# Side-chain swaps in a nanobody directed at an ACT domain

The surface covered by this nanobody is largely the β-sheet of an ACT domain-containing protein from the PVC group of bacteria, along with part of a neighbouring helix. Hydrophobic side chains and exposed strand backbone lie beside several charged residues.

Target sequence: MGSTLFFLYEDRPGVIGAIGRLLADAHINIEDMRNPHDRETNRSLAILKVNQQVSTEVMERIRTEITARAAFYIKF

Starting nanobody: EVQLVESGGGLVQAGESLRLSCAASGSTGEIDQMGWYRQPPGKQREGVAAIISKDLIVYAESVKGRFAISKANAKNTVYLQMNSLRPEDTAVYYCKVDLDYGLYWGQGTQVTVSS

Numbering runs sequentially along each chain, without an antibody scheme. All structures and effects come from a prediction model, and none is measured. Each variant is built on, and compared with, the best design so far, called the reference. Swapped residues always belong to the binder.

Initially, CDR2 and nearby framework residues cover target Phe6, Phe72 and Ile74. Acidic residues in CDR1 and CDR3 meet target Arg43, Arg63 and Arg69, and the framework hydrogen-bonds to the backbone of target Tyr73.

## Leu56 to Met and Tyr59 to His

This variant is expected to bind on par with the reference, which is retained. In CDR2, Leu56 only grazes target Leu45, whereas the longer Met rests on both Leu45 and Phe6. His59, like Tyr, scarcely reaches target Ile74. The added packing brings the pair no net advantage.

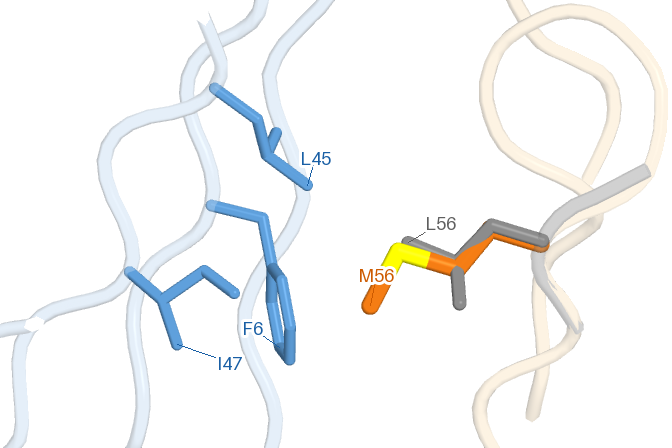
Leu56 to Met beside target Phe6, Leu45 and Ile47, with the old side chain gray, the new one orange and target residues blue. In every panel, a dashed line is a polar contact in that particular model; the text follows the consensus of the predictions, so the two can differ.

## Ser53 to Tyr and Leu56 to Pro

The predicted effect of these swaps is a far looser hold. CDR2 Ser53 lightly touches target Leu8, while Tyr packs there and hydrogen-bonds to target Thr41 and Arg43. Pro56 keeps no steady contact. Proline's constrained backbone may distort the loop, although either swap could be responsible.

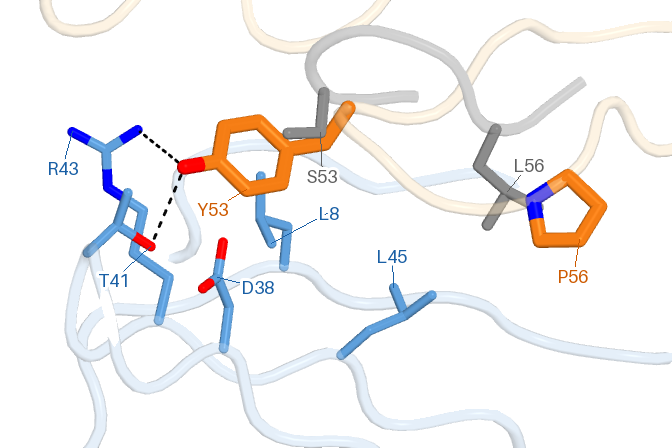
Ser53 to Tyr and Leu56 to Pro near target Leu8, Asp38, Thr41, Arg43 and Leu45.

## Ile52 to Phe and Lys96 to Trp

Following these swaps, modelled binding is greatly reduced. In the reference, CDR2 Ile52 lies against target Phe6, and CDR3 Lys96 donates a hydrogen bond to the backbone of target Ala71. The variant cannot be placed reliably, so its contacts are unknown, but two bulky rings may crowd the interface.

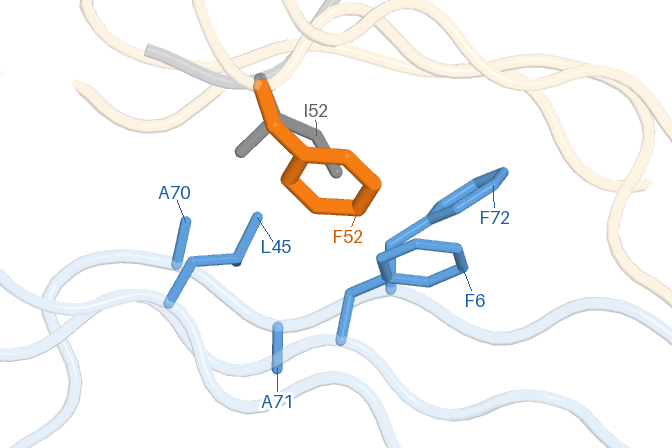
Ile52 to Phe, overlaid on the reference pose, near target Phe6, Leu45, Ala71 and Phe72.

## Ile52 to Asn and Tyr59 to Asn

By the model's reckoning, this variant is a much weaker binder, and its position on the target is uncertain. A polar amide is probably a poor substitute for Ile against the ring of target Phe6, though the change at 59 may contribute.

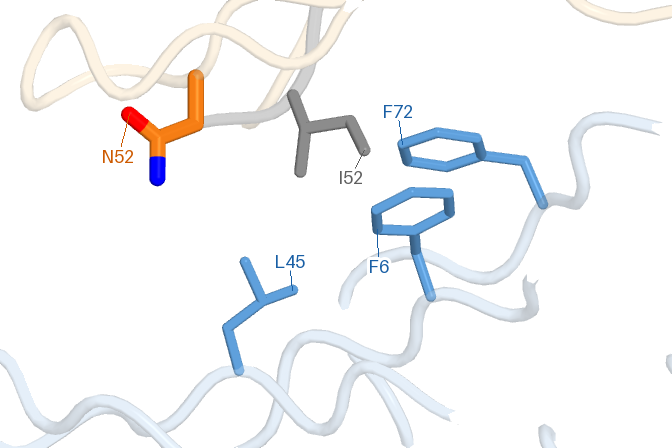
Ile52 to Asn near target Phe6, Leu45 and Phe72.

## Ser53 to Tyr and Val58 to Tyr

This pair is predicted to be affinity-reducing. Tyr53 packs against target Leu8, Asp38 and Leu45, and binder Lys54 gains a salt bridge to Asp38. However, CDR2 Val58 contacts target Phe6, Phe72 and Ile74 together, and Tyr58 keeps only Phe6. The compact valine seems to fit among the three better than a ring.

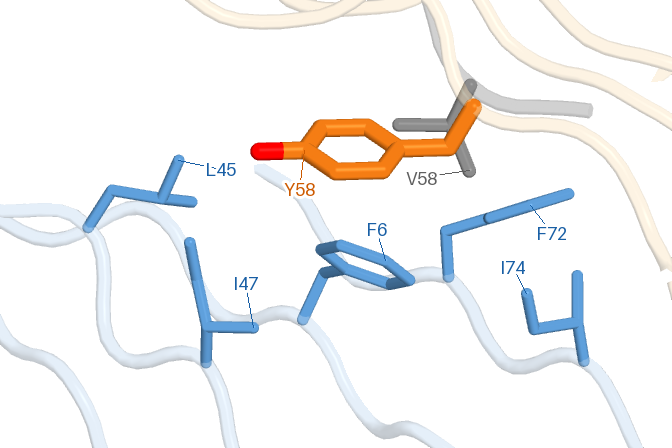
Val58 to Tyr near target Phe6, Phe72 and Ile74.

## Ala50 to Phe

The computed affinity with Phe50 trails far behind that of the reference. Ala50, in CDR2, sits against target Phe72, and Phe reaches Ile74 as well. Yet three binder contacts disappear: Gln33 with the target's Ala71 backbone, Ile52 with Phe6 and Asp98 with Arg63. The ring probably wedges the surfaces apart.

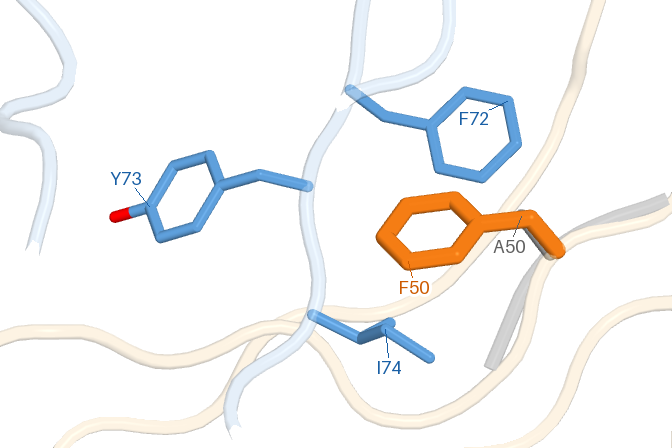
Ala50 to Phe near target Phe72, Tyr73 and Ile74.

## Ile52 to Val and Tyr59 to Val

This variant is expected to bind much more weakly. One carbon shorter than Ile, Val52 loses target Phe6 and merely brushes Leu45, while Val59 remains marginal to target Ile74. Binder Ser53 settles onto target Leu8, but binder Gly47 loses its backbone hydrogen bond to Tyr73. Even conservative shortening at 52 may be costly, although it is not isolated here.

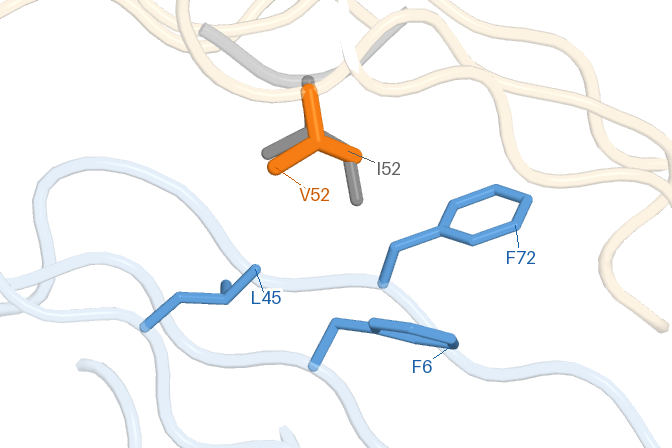
Ile52 to Val near target Phe6, Leu45 and Phe72.

## Ile52 to Glu and Tyr59 to Trp

With these swaps, the predicted grip is far looser, and no dependable binding geometry emerges. Glu52 would put a carboxylate against target Phe6, plausibly shedding water without finding a compensating charge. The share due to Trp59 is unresolved.

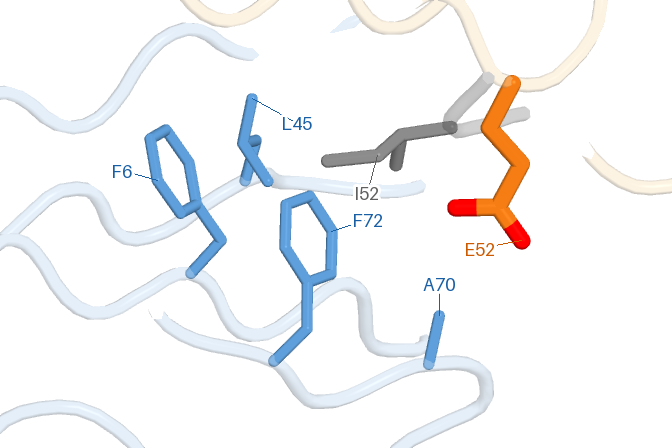
Ile52 to Glu near target Phe6, Leu45, Ala70 and Phe72.

## Glu30 to Trp

After this swap, predicted binding is reduced. CDR1 Glu30 forms salt bridges with target Arg43 and Arg69, whereas Trp only skims Arg69. Aromatic rings can stack on arginine, but this one makes no such substitute for the lost charge pairing.

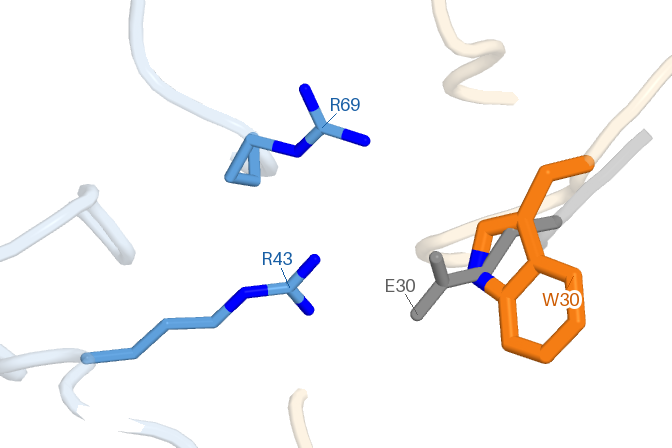
Glu30 to Trp near target Arg43 and Arg69.

## Ser53 to Arg and Val58 to Phe

The model judges this variant a far weaker binder. Arg53 packs on target Leu8 but may be unwelcome near the positive target Arg43. Phe58, like Tyr earlier, retains target Phe6 while losing Phe72 and Ile74, again suggesting that a ring fits poorly.

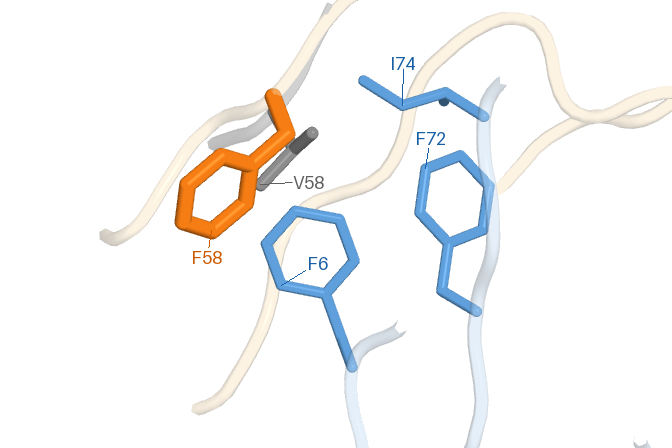
Val58 to Phe near target Phe6, Phe72 and Ile74.

## Ile52 to Val and Lys96 to Ile

The prediction classes this pair as strongly affinity-reducing and gives no trustworthy pose. Val shortens the side chain facing target Phe6, and the Ile96 side chain cannot hydrogen-bond to the target's Ala71 backbone. Either change could undermine the interface.

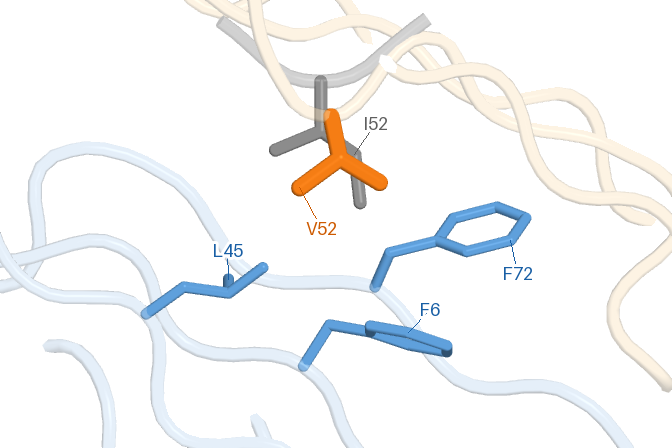
Ile52 to Val, overlaid on the reference pose, near target Phe6, Leu45 and Phe72.

## Glu30 to Tyr

The expected affinity with Tyr30 falls below that of the reference. Both salt bridges give way to glancing contacts with target Arg43 and Arg69, and the backbone bond from binder Gly47 to target Tyr73 is lost. Together with Trp30, this suggests that the arginines favor a negative charge here.

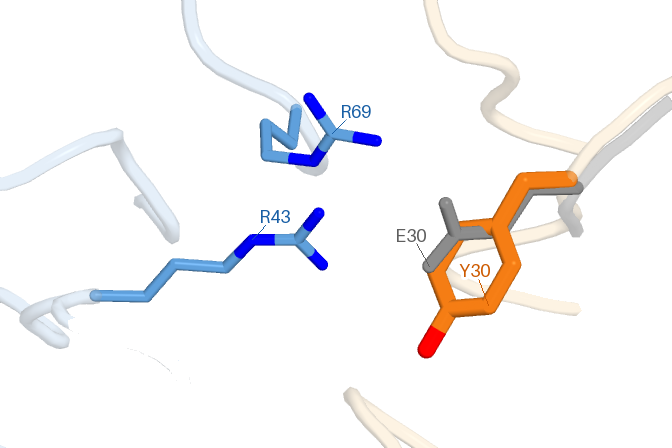
Glu30 to Tyr near target Arg43 and Arg69.

## Tyr59 to Trp

The Trp59 variant is predicted to show weaker binding than the reference. Neither ring does more than graze target Ile74, so the effect appears indirect. Binder Val58 loses Ile74 and binder Gly47 loses its bond to target Tyr73, as though the larger ring shifts its neighbours.

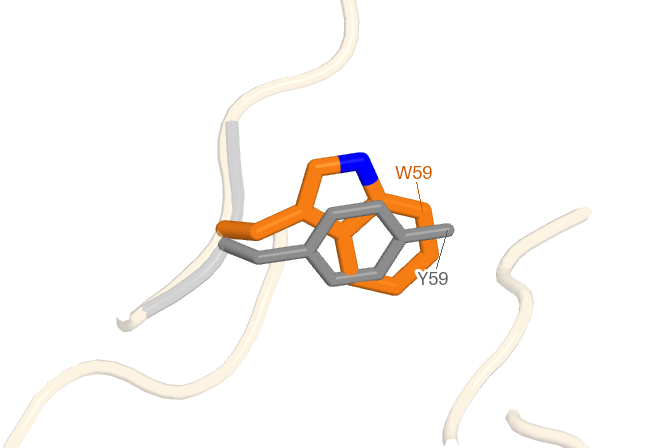
Tyr59 to Trp, with no target residue close enough to be drawn.

## Ile52 to His and Asp98 to Met

These swaps loosen the modelled hold greatly and leave the binder's placement uncertain. His brings a polar ring to the site facing target Phe6. CDR3 Asp98 pairs with target Arg63 and rests on Ala70, and neutral Met cannot keep that salt bridge. The two costs cannot be separated.

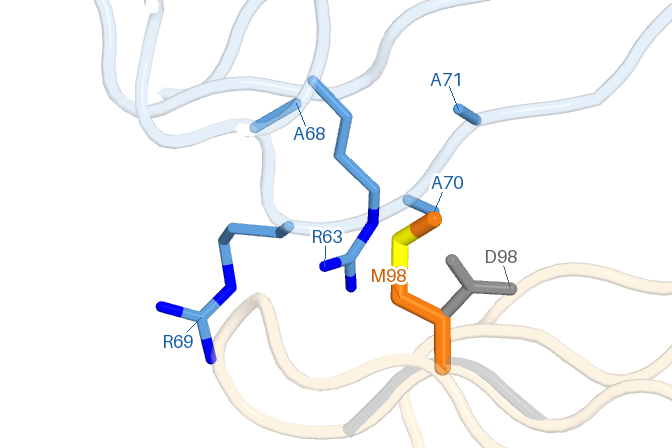
Asp98 to Met, overlaid on the reference pose, near target Arg63, Arg69, Ala70 and Ala71.

## Tyr59 to Asn and Leu99 to Phe

Following these swaps, predicted binding is enhanced, and the variant becomes the reference. Asn59 still hardly touches target Ile74, and CDR3 Phe99 loses the faint contacts of Leu with target Arg63 and Arg69. Elsewhere, binder Tyr101 gains a backbone hydrogen bond to Arg63 and packs on target Thr67 and Ala68, while binder Leu103 leaves Arg63. A rearranged CDR3 may explain the gain, but neither swap can be credited alone.

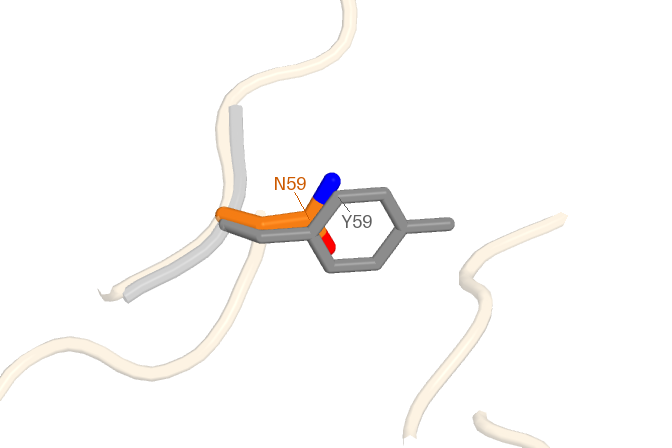
Tyr59 to Asn, with no target residue close enough to be drawn.

## Gln33 to Leu

By the model's reckoning, the Leu33 variant is a stronger binder, and it is carried forward. In CDR1, Gln33 packs on target Ala70 and Phe72 and hydrogen-bonds to the Ala71 backbone. Leu keeps the packing without the bond, suggesting that a nonpolar side chain suits this hydrophobic spot better. Target Leu8 meanwhile gains contact with binder Asp32 and loses it with Ile52.

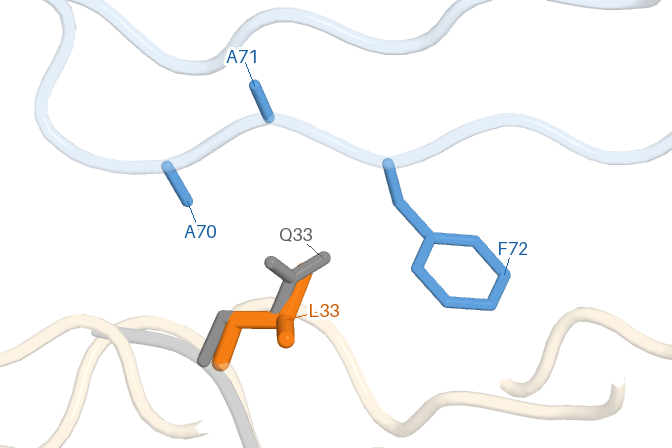
Gln33 to Leu near target Ala70, Ala71 and Phe72.

## Leu56 to Phe and Leu103 to Gln

This pair is predicted to be affinity-enhancing and forms the new reference. Where Leu56 grazed target Leu45, Phe covers Phe6, Leu45 and Ile47. In CDR3, Gln103 replaces a nonpolar contact against target Glu60 with a hydrogen bond and also packs on Arg63. Binder Ile52 gains target Leu8 and Leu45, and Glu30 bridges to Arg69, while Asp98 and Gly102 lose their bonds to Arg63. Both swaps match their surroundings chemically, and either may supply the gain.

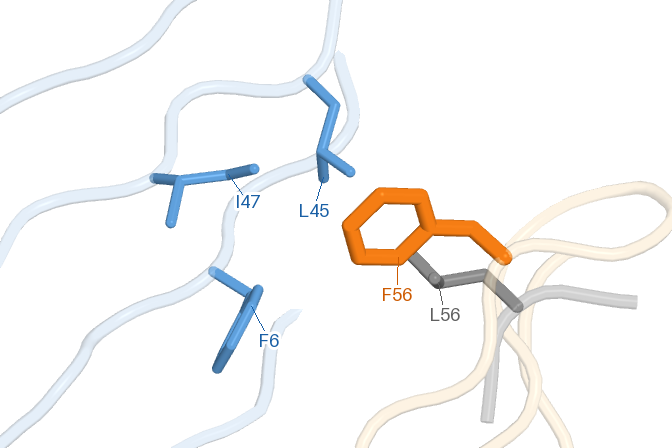
Leu56 to Phe near target Phe6, Leu45 and Ile47.

## Ile52 to Ser and Tyr101 to His

The computed affinity of this variant lags far behind the reference, with no reliable pose. Ile52 now spans target Phe6, Leu8 and Leu45, which small, polar Ser is unlikely to do. CDR3 Tyr101 hydrogen-bonds to target Glu10 and Arg69 and packs along Thr67 to Arg69, and the shorter His may not reach all these partners.

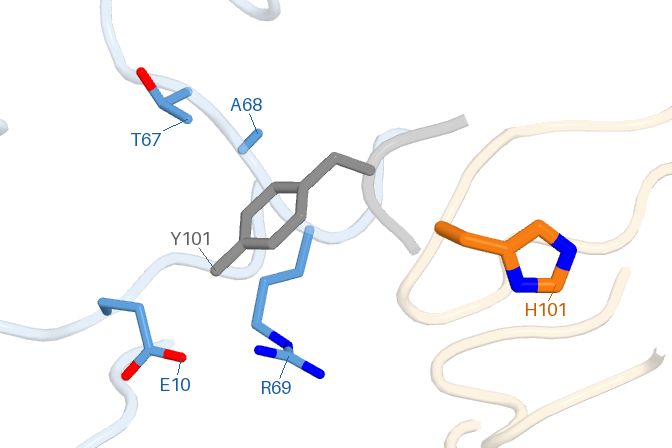
Tyr101 to His, overlaid on the reference pose, near target Glu10, Thr67, Ala68 and Arg69.

## Ser53 to Asp

The Asp53 variant is expected to bind about as well as the reference, so Ser is kept. Asp turns a light touch on target Leu8 into packing and forms a salt bridge with Arg43. It also approaches target Asp38, where repulsion may cancel the benefit.

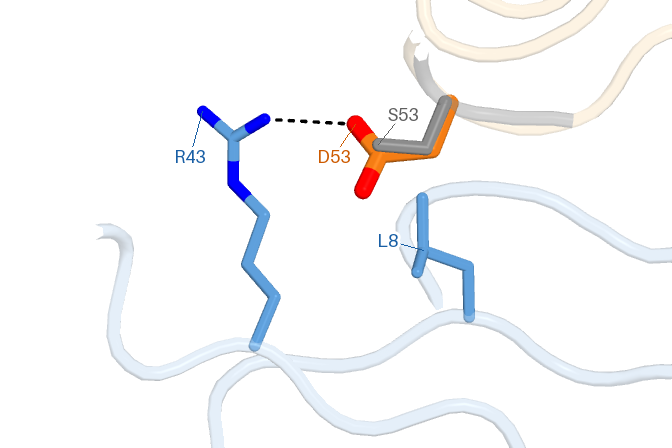
Ser53 to Asp near target Leu8 and Arg43.

## The final design

The best design carries Gln33 to Leu, Leu56 to Phe, Tyr59 to Asn, Leu99 to Phe and Leu103 to Gln. Its interface is modelled with confidence, and it is predicted to bind far better than the starting nanobody.

Final sequence: EVQLVESGGGLVQAGESLRLSCAASGSTGEIDLMGWYRQPPGKQREGVAAIISKDFIVNAESVKGRFAISKANAKNTVYLQMNSLRPEDTAVYYCKVDFDYGQYWGQGTQVTVSS

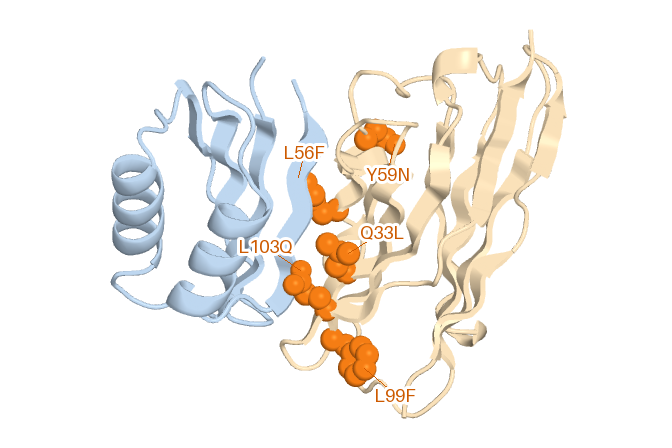
The final complex, with the target pale blue, the binder pale orange and side chains that differ from the start as orange spheres.

## What the target wants from a binder

The predictions favor closely fitted nonpolar side chains over the target's sheet: Leu33 on Ala70 and Phe72, a small Ala50 on Phe72, Ile52 on Phe6, Leu8 and Leu45, and a compact Val58 among Phe6, Phe72 and Ile74. Position 56 has room for Phe. Every variant replacing Ile52 is predicted to bind far worse, although each also carries a second swap.

Around this core, the predictions favor an acid at 30, which joins binder Asp32 in pairing with target Arg43 and Arg69. The best design also keeps Lys96 and Asp98 bonded to the target's Ala71 backbone, Tyr101 reaching Glu10 and Arg69, and Gln103 bonded to Glu60, though none is tested alone. Its framework holds target Tyr73 and Lys75.

The predictions disfavor aromatic rings at 30 and 50, Trp at 59 and, less certainly, rings at 58 and Pro at 56. Added contacts offer little when they displace existing ones or bring like charges together.